Scientist: The target is translation initiation factor IF-1 from Mycobacterium bovis.

Target sequence: AKKDGAIEVEGRVVEPLPNAMFRIELENGHKVLAHISGKMRQHYIRILPEDRVVVELSPYDLSRGRIVYRYK

Starting binder sequence: SEFEELINELGVLEVIFKVLARKMKKKKNKKKAKRAFRITKKKLKRAEAIGNASEEQVKEAEKHVKRLQNIVIEILQ

Here is the predicted structure of the unmutated complex.
């Protein structure tokens, strides 16, 4: 389920991190941590460095975002 | 460091606010803009409170906050 107030932004996958997290670089060079969505996991979507993704972020909690889409 | 994390958070907020501004050309989301403005003020106060922040670091944080405030002003007009 989508969190209230969440905003989708585009980014580039920099590297995988422990616990199924990823470091994502946004358009201005700043970085966020994100995990893949359950829906993407159900569809066996793999996230690799340099992939372009959409990350769901909340301005009230920047500690962790959610990857909800991967571009081909 | 704590300051580097704050600068990164401000930069992330800038991207979020630009997306919000694009969506908020529709008039029903002005409440979100006001809340976003409060968030930027809190982060500036955090930057000013960091005891080991240099004058240059504080100026960098202020630049980010000003850009965020300008984006919010555009949303409210």

Colleague: All structures and binding effects here are predicted, and none are measured.

Scientist: For binding, is N8S+E9D an improvement or a regression over the starting design?

Colleague: A predicted regression, so the starting design remains the parent. In the binder's first helix, N8 hydrogen-bonds to target H30 and the backbone of target K31, while E9 rests against target L62. The candidate has no reliable modelled placement. Both replacements shorten a side chain, so lost reach is a plausible cause.

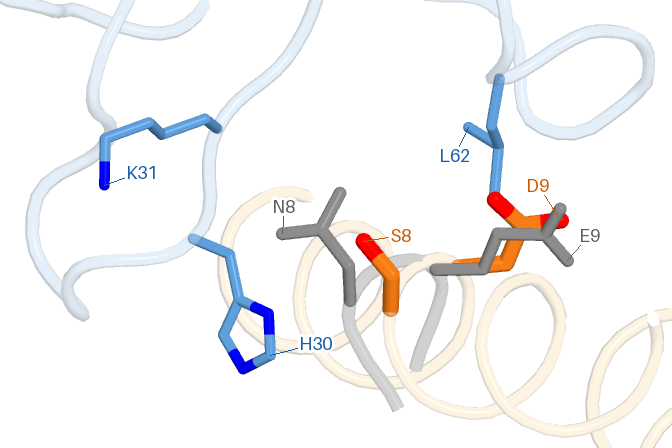
N8S+E9D near target H30, K31 and L62, with old side chains gray, new ones orange and target residues blue. Dashes in these pictures mark polar contacts in a single prediction; the text counts only contacts that most of the models share.

Scientist: How does I7T+I16M compare with the parent?

Colleague: It probably outperforms it by a wide margin, and becomes the new parent. Binder position 7 only grazes target H30 either way. At 16, also in the first helix, methionine keeps isoleucine's contacts with target I7, L57 and P59 and adds S58 and L62. The binder's third helix gains contacts with P59 through Q69 and V72, while L13 leaves P59 and the second helix releases target Y60. Methionine's flexible reach may explain the gain, though the replacements come together.

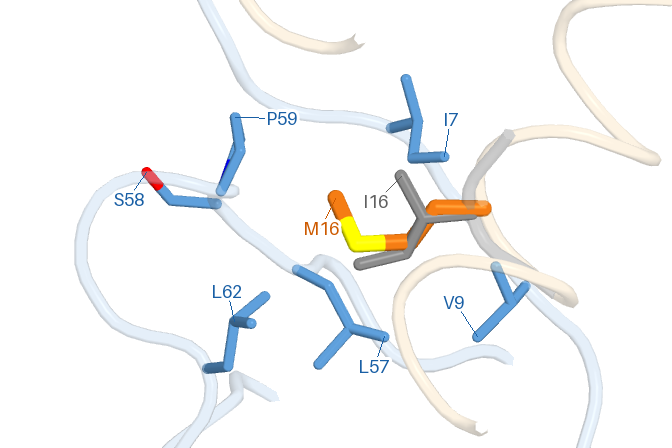
I16M with target I7, V9, L57, S58, P59 and L62.

Scientist: Should K63S+I73L go into affinity maturation?

Colleague: No, it seems to undermine predicted binding severely. Both sit in the third helix, where position 63 has no stable target contact before or after. I73 lies against target P59 and Y60, but leucine does not, and binder Q69 and V72 lose P59 too. Isoleucine's branching near the backbone may suit those rings better.

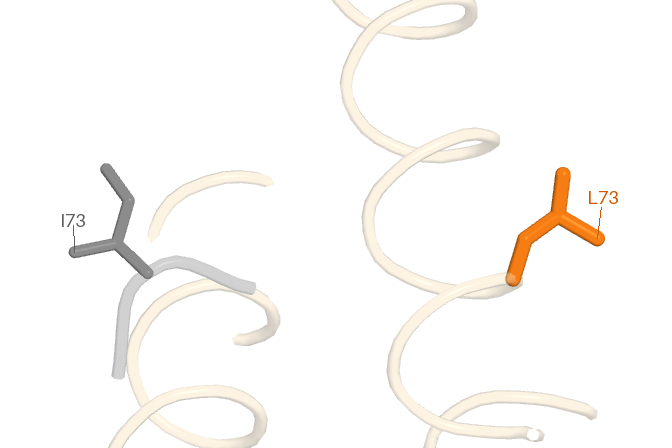
I73L with the parent overlaid on the new pose and no target residue near enough to draw.

Scientist: Is E9D+L76I bad news for binding?

Colleague: Yes, predicted binding suffers badly. Binder D9 still touches target L62. Near the end of the third helix, however, L76 meets target G5 and P59, and isoleucine holds neither. Binder Q69 and V72 also let go, and a new salt bridge from binder R35 to target D4 apparently cannot compensate.

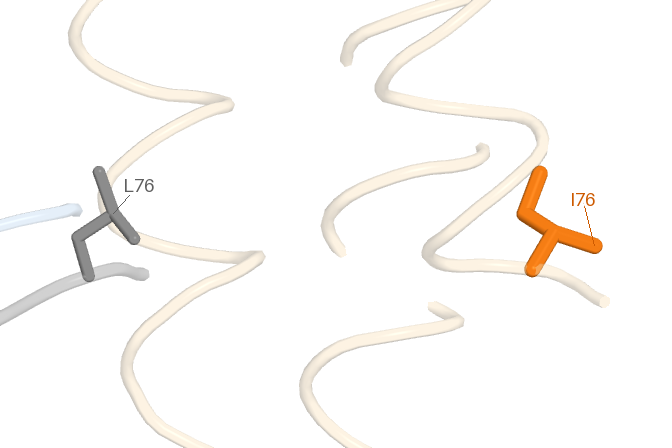
L76I with the parent overlaid on the new pose and no target residue within drawing range.

Scientist: I'm deciding whether to order L13F+L20M. Does it bind better or worse than the parent?

Colleague: Much worse, in the prediction. In the first helix, M20 keeps leucine's contact with target I7, and F13 keeps target L62 while adding P59. Meanwhile binder Q69 and V72 lose P59, which suggests the bulky ring competes with the third helix for that proline.

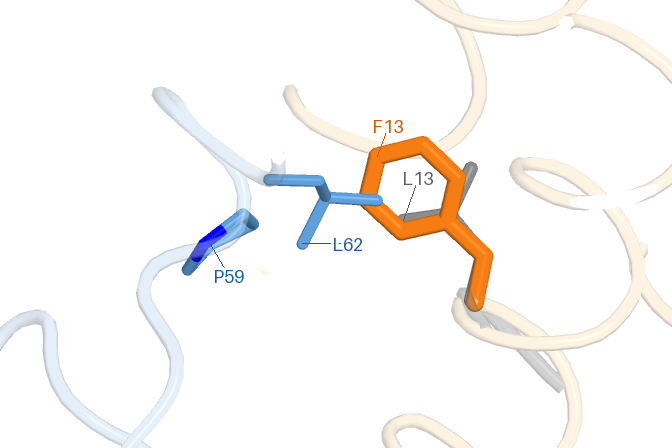
L13F beside target P59 and L62.

Scientist: Is N8Q+V15Y a step forward or back?

Colleague: A large predicted step back, with no trustworthy bound arrangement. Binder V15 normally nestles among target V9, L26, E27 and N28. Tyrosine might crowd that spot, or the longer glutamine might misplace the amide that bonds to target H30 and K31.

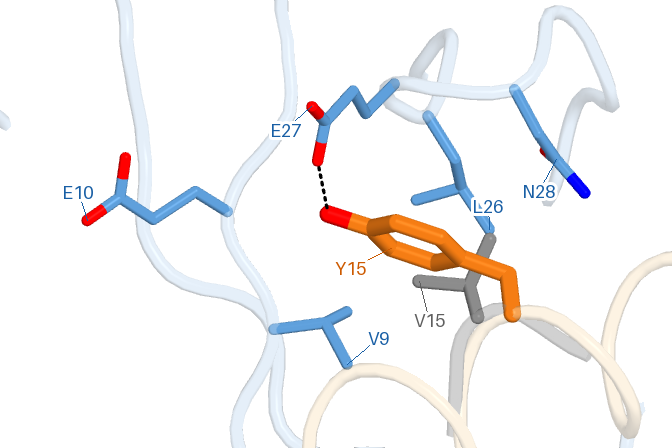
V15Y with target V9, E10, L26, E27 and N28.

Scientist: How does L76N alone affect the binder?

Colleague: It probably falls far below the parent. Asparagine gives up leucine's contacts with target G5 and P59, and binder Q69 and V72 detach from P59. As isoleucine also loses its hold here, the position seems to need leucine's shape as well as its nonpolar surface.

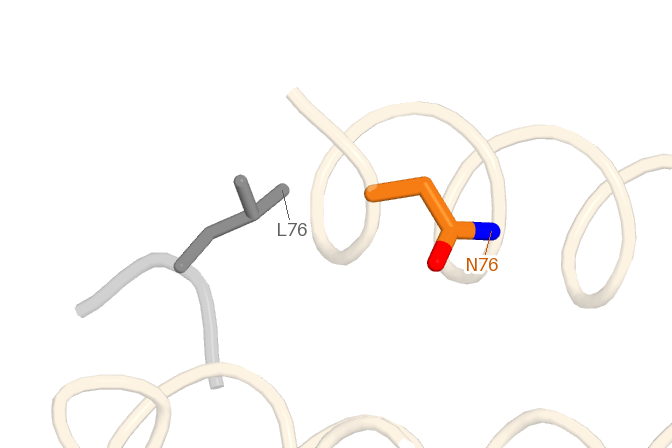
L76N with the parent superposed on the new pose and no target residue close enough to show.

Scientist: Does M16L+I73T belong in the maturation round?

Colleague: No, it is expected to weaken binding sharply. Binder L16 keeps target I7, L57 and P59 but misses S58 and L62. The smaller, more polar T73 loses target P59 and Y60, and binder Q69 and V72 come away too. Either replacement could be responsible.

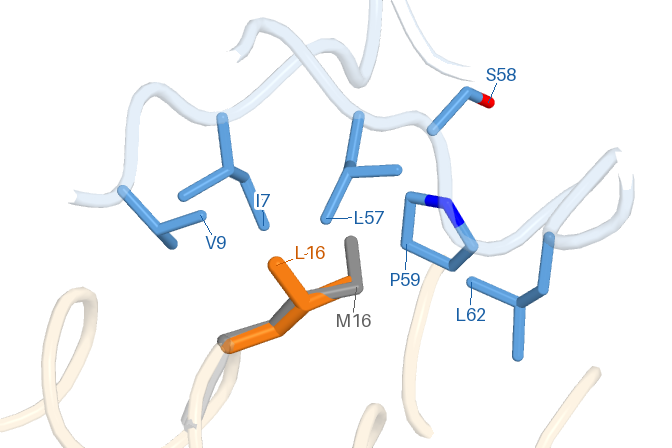
M16L with target I7, V9, L57, S58, P59 and L62.

Scientist: Honestly, does E48Q hurt?

Colleague: Yes, modelled binding suffers. It removes a negative charge from the second helix, but neither side chain touches the target consistently, so the contacts don't explain the drop.

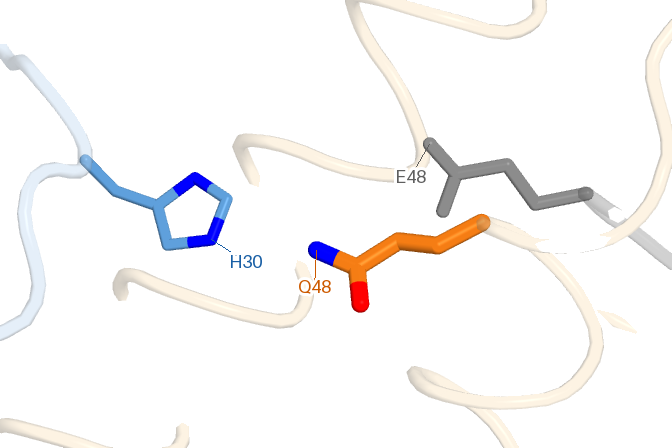
E48Q and target H30, with the parent overlaid on the new pose.

Scientist: If I order N8L+Q69D, should I expect tighter or weaker binding?

Colleague: Far weaker by prediction, and its position on the target is uncertain. Leucine's side chain cannot make N8's hydrogen bonds to target H30 and K31. Binder Q69 leans on target P59 and hydrogen-bonds to its backbone, where a charged aspartate has no hydrogen to donate to the carbonyl. Both losses could contribute.

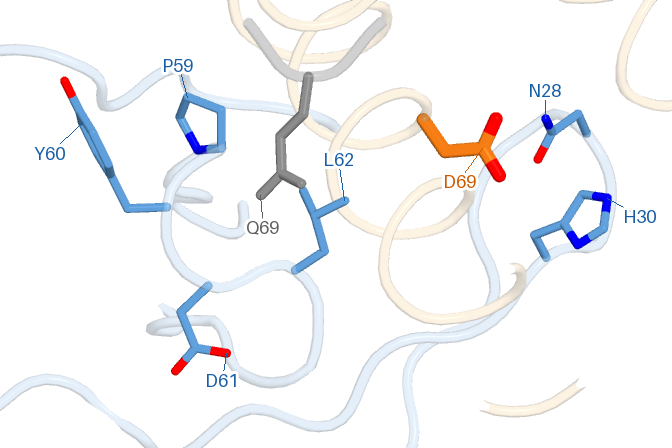
Q69D overlaid on the parent's pose, with target N28, H30, P59, Y60, D61 and L62.

Scientist: Is E14D+I73F an improvement or a regression?

Colleague: A major predicted regression. In the first helix, position 14 just brushes target N28 with either acid. F73 loses isoleucine's contacts with target P59 and Y60, and binder Q69 stops resting on P59. Leucine, threonine and phenylalanine all lose contact at 73, hinting at a specific fit, though each comes with another replacement.

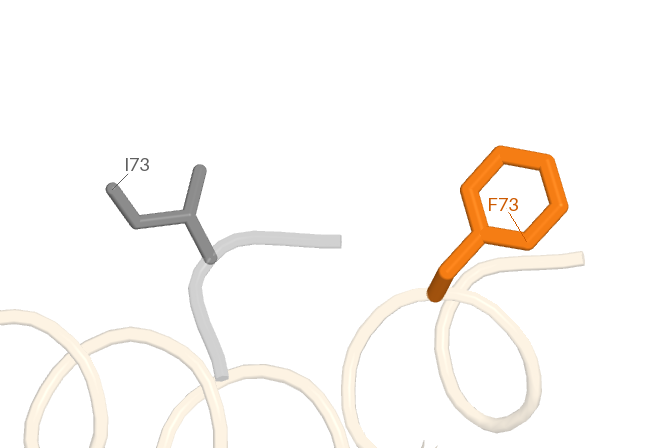
I73F with the parent laid over the new pose and no target residue near enough to appear.

Scientist: How do you rate V15Y+M16G against the parent?

Colleague: It probably underperforms by a lot. Binder Y15 keeps valine's neighbours and adds a hydrogen bond to target E27, but G16 only skims target I7 and V9. The binder shifts, losing contacts with target L62 and V32 and the bond from Q69 to target P59. Glycine likely leaves a hollow and may loosen the helix.

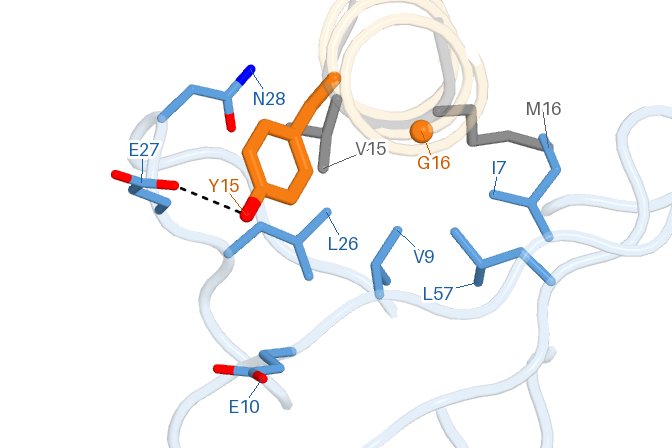
V15Y+M16G with target I7, V9, E10, L26, E27, N28 and L57.

Scientist: Should N8D+V12I go into maturation?

Colleague: It's optional, since predicted binding seems about unchanged, and the parent stays. Binder D8 keeps the hydrogen bond to target H30 but loses the K31 backbone. One helical turn along, I12 keeps target V32 but loses L26, and binder Q69 no longer leans on target P59. These similar side chains appear tolerable together.

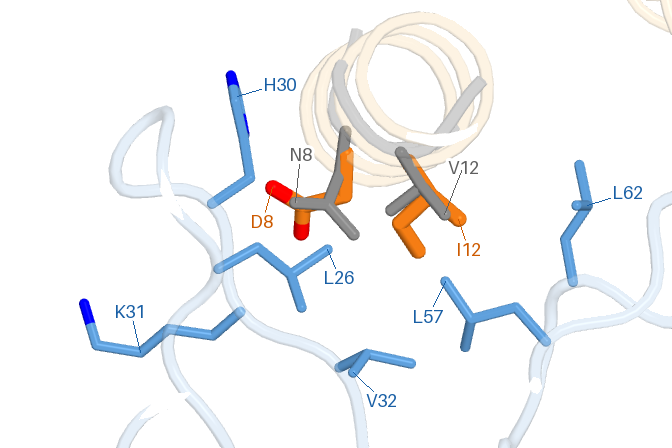
N8D+V12I with target L26, H30, K31, V32, L57 and L62.

Scientist: Is Q69T bad news?

Colleague: No, the prediction is neutral, and the parent is unchanged. Threonine still sits against target P59 but lacks glutamine's hydrogen bond to its backbone. That bond therefore looks dispensable, at least while the side chain stays against the proline.

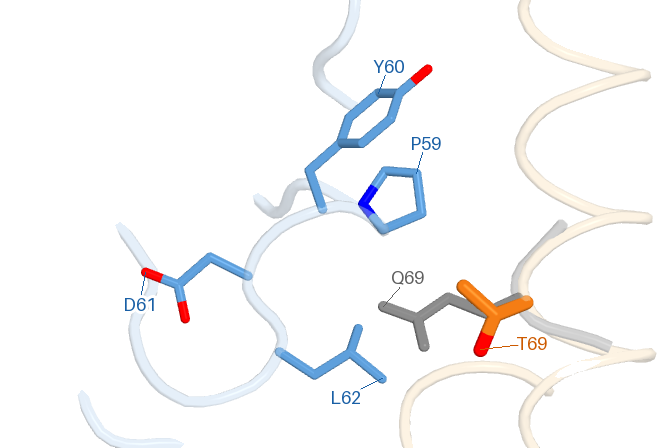
Q69T with target P59, Y60, D61 and L62.

Scientist: Before I order T7I+L13R, is it a better or worse binder?

Colleague: Worse; expected binding drops. Restoring binder I7 leaves only the same faint touch on target H30. R13 keeps target L62 and hydrogen-bonds to the P59 backbone, but binder M16 loses target S58 and V72 loses P59. Like phenylalanine, arginine may intrude on the third helix's space.

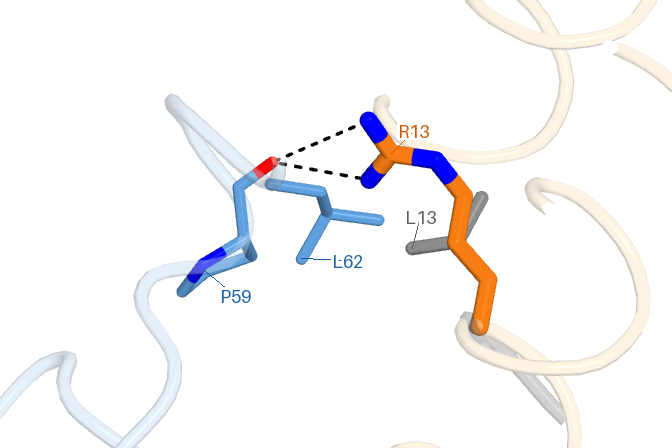
L13R next to target P59 and L62.

Scientist: Does M16Q mark an advance or a setback?

Colleague: A large predicted advance, and it becomes the parent. Glutamine keeps target I7 and L57, gives up P59 and L62, and hydrogen-bonds to the S58 backbone. Binder E14 now hydrogen-bonds to target N28, K18 forms a salt bridge with target E27, and L44 meets target H30, although binder V12, V15 and Q69 each shed some packing. Glutamine seems to offer methionine's reach with a polar tip suited to the loop's backbone.

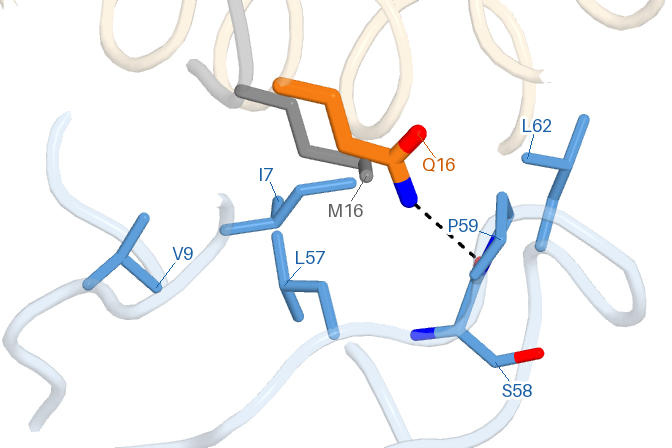
M16Q with target I7, V9, L57, S58, P59 and L62.

Scientist: How does G11A+V15M fare against this parent?

Colleague: Probably far worse, with no dependable docked structure, so it is not kept. Binder G11 hydrogen-bonds through its backbone to target N28, and V15 fits against target V9, L26 and N28. An added methyl could obstruct that close approach, or methionine could overfill valine's site.

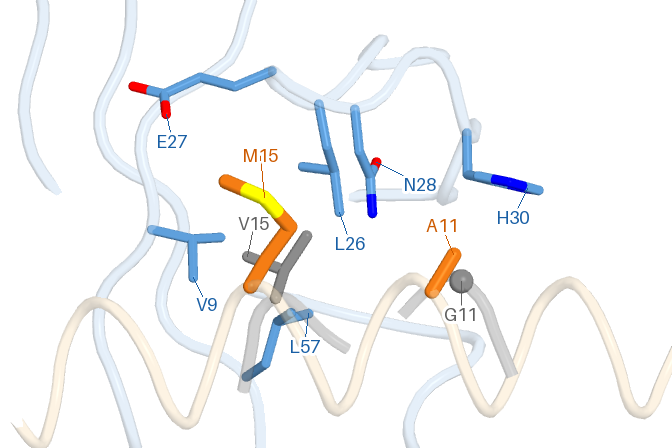
G11A+V15M with target V9, L26, E27, N28, H30 and L57.

Scientist: Which design comes out best overall?

Colleague: The one carrying I7T+I16Q relative to the start. It is predicted to bind far better than the starting design, with a confidently modelled interface.

Final binder sequence: SEFEELTNELGVLEVQFKVLARKMKKKKNKKKAKRAFRITKKKLKRAEAIGNASEEQVKEAEKHVKRLQNIVIEILQ

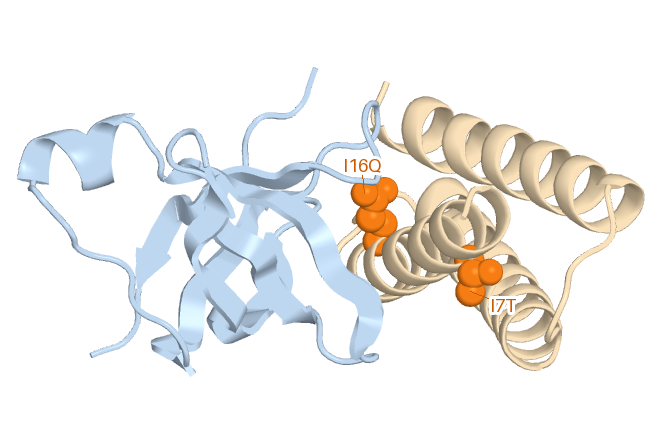
The final complex, with the target pale blue, the binder pale orange and side chains that differ from the start as orange spheres.

Scientist: So what does this target want from a binder?

Colleague: The predictions favor a first helix that lays nonpolar V12, L13, V15, V19 and L20 across target I7, V9, L26, V32 and L62. At binder position 16 they favor a long, unbranched side chain, especially glutamine, which reaches the target S58 backbone. Polar partners line the edge: binder N8 and E48 for target H30, E14 and the G11 backbone for target N28, and K18 for target E27.

They also favor keeping the third helix against the target's P59 and Y60 loop through V72, I73 and L76, with glutamine or threonine at 69. Avoid reshaping binder positions 73 and 76, making 76 polar, or neutralizing E48. On evidence from paired replacements only, also avoid larger side chains at 11, 13 and 15 and glycine at 16. An extra contact seems to be worth little if it costs the third helix its hold on target P59.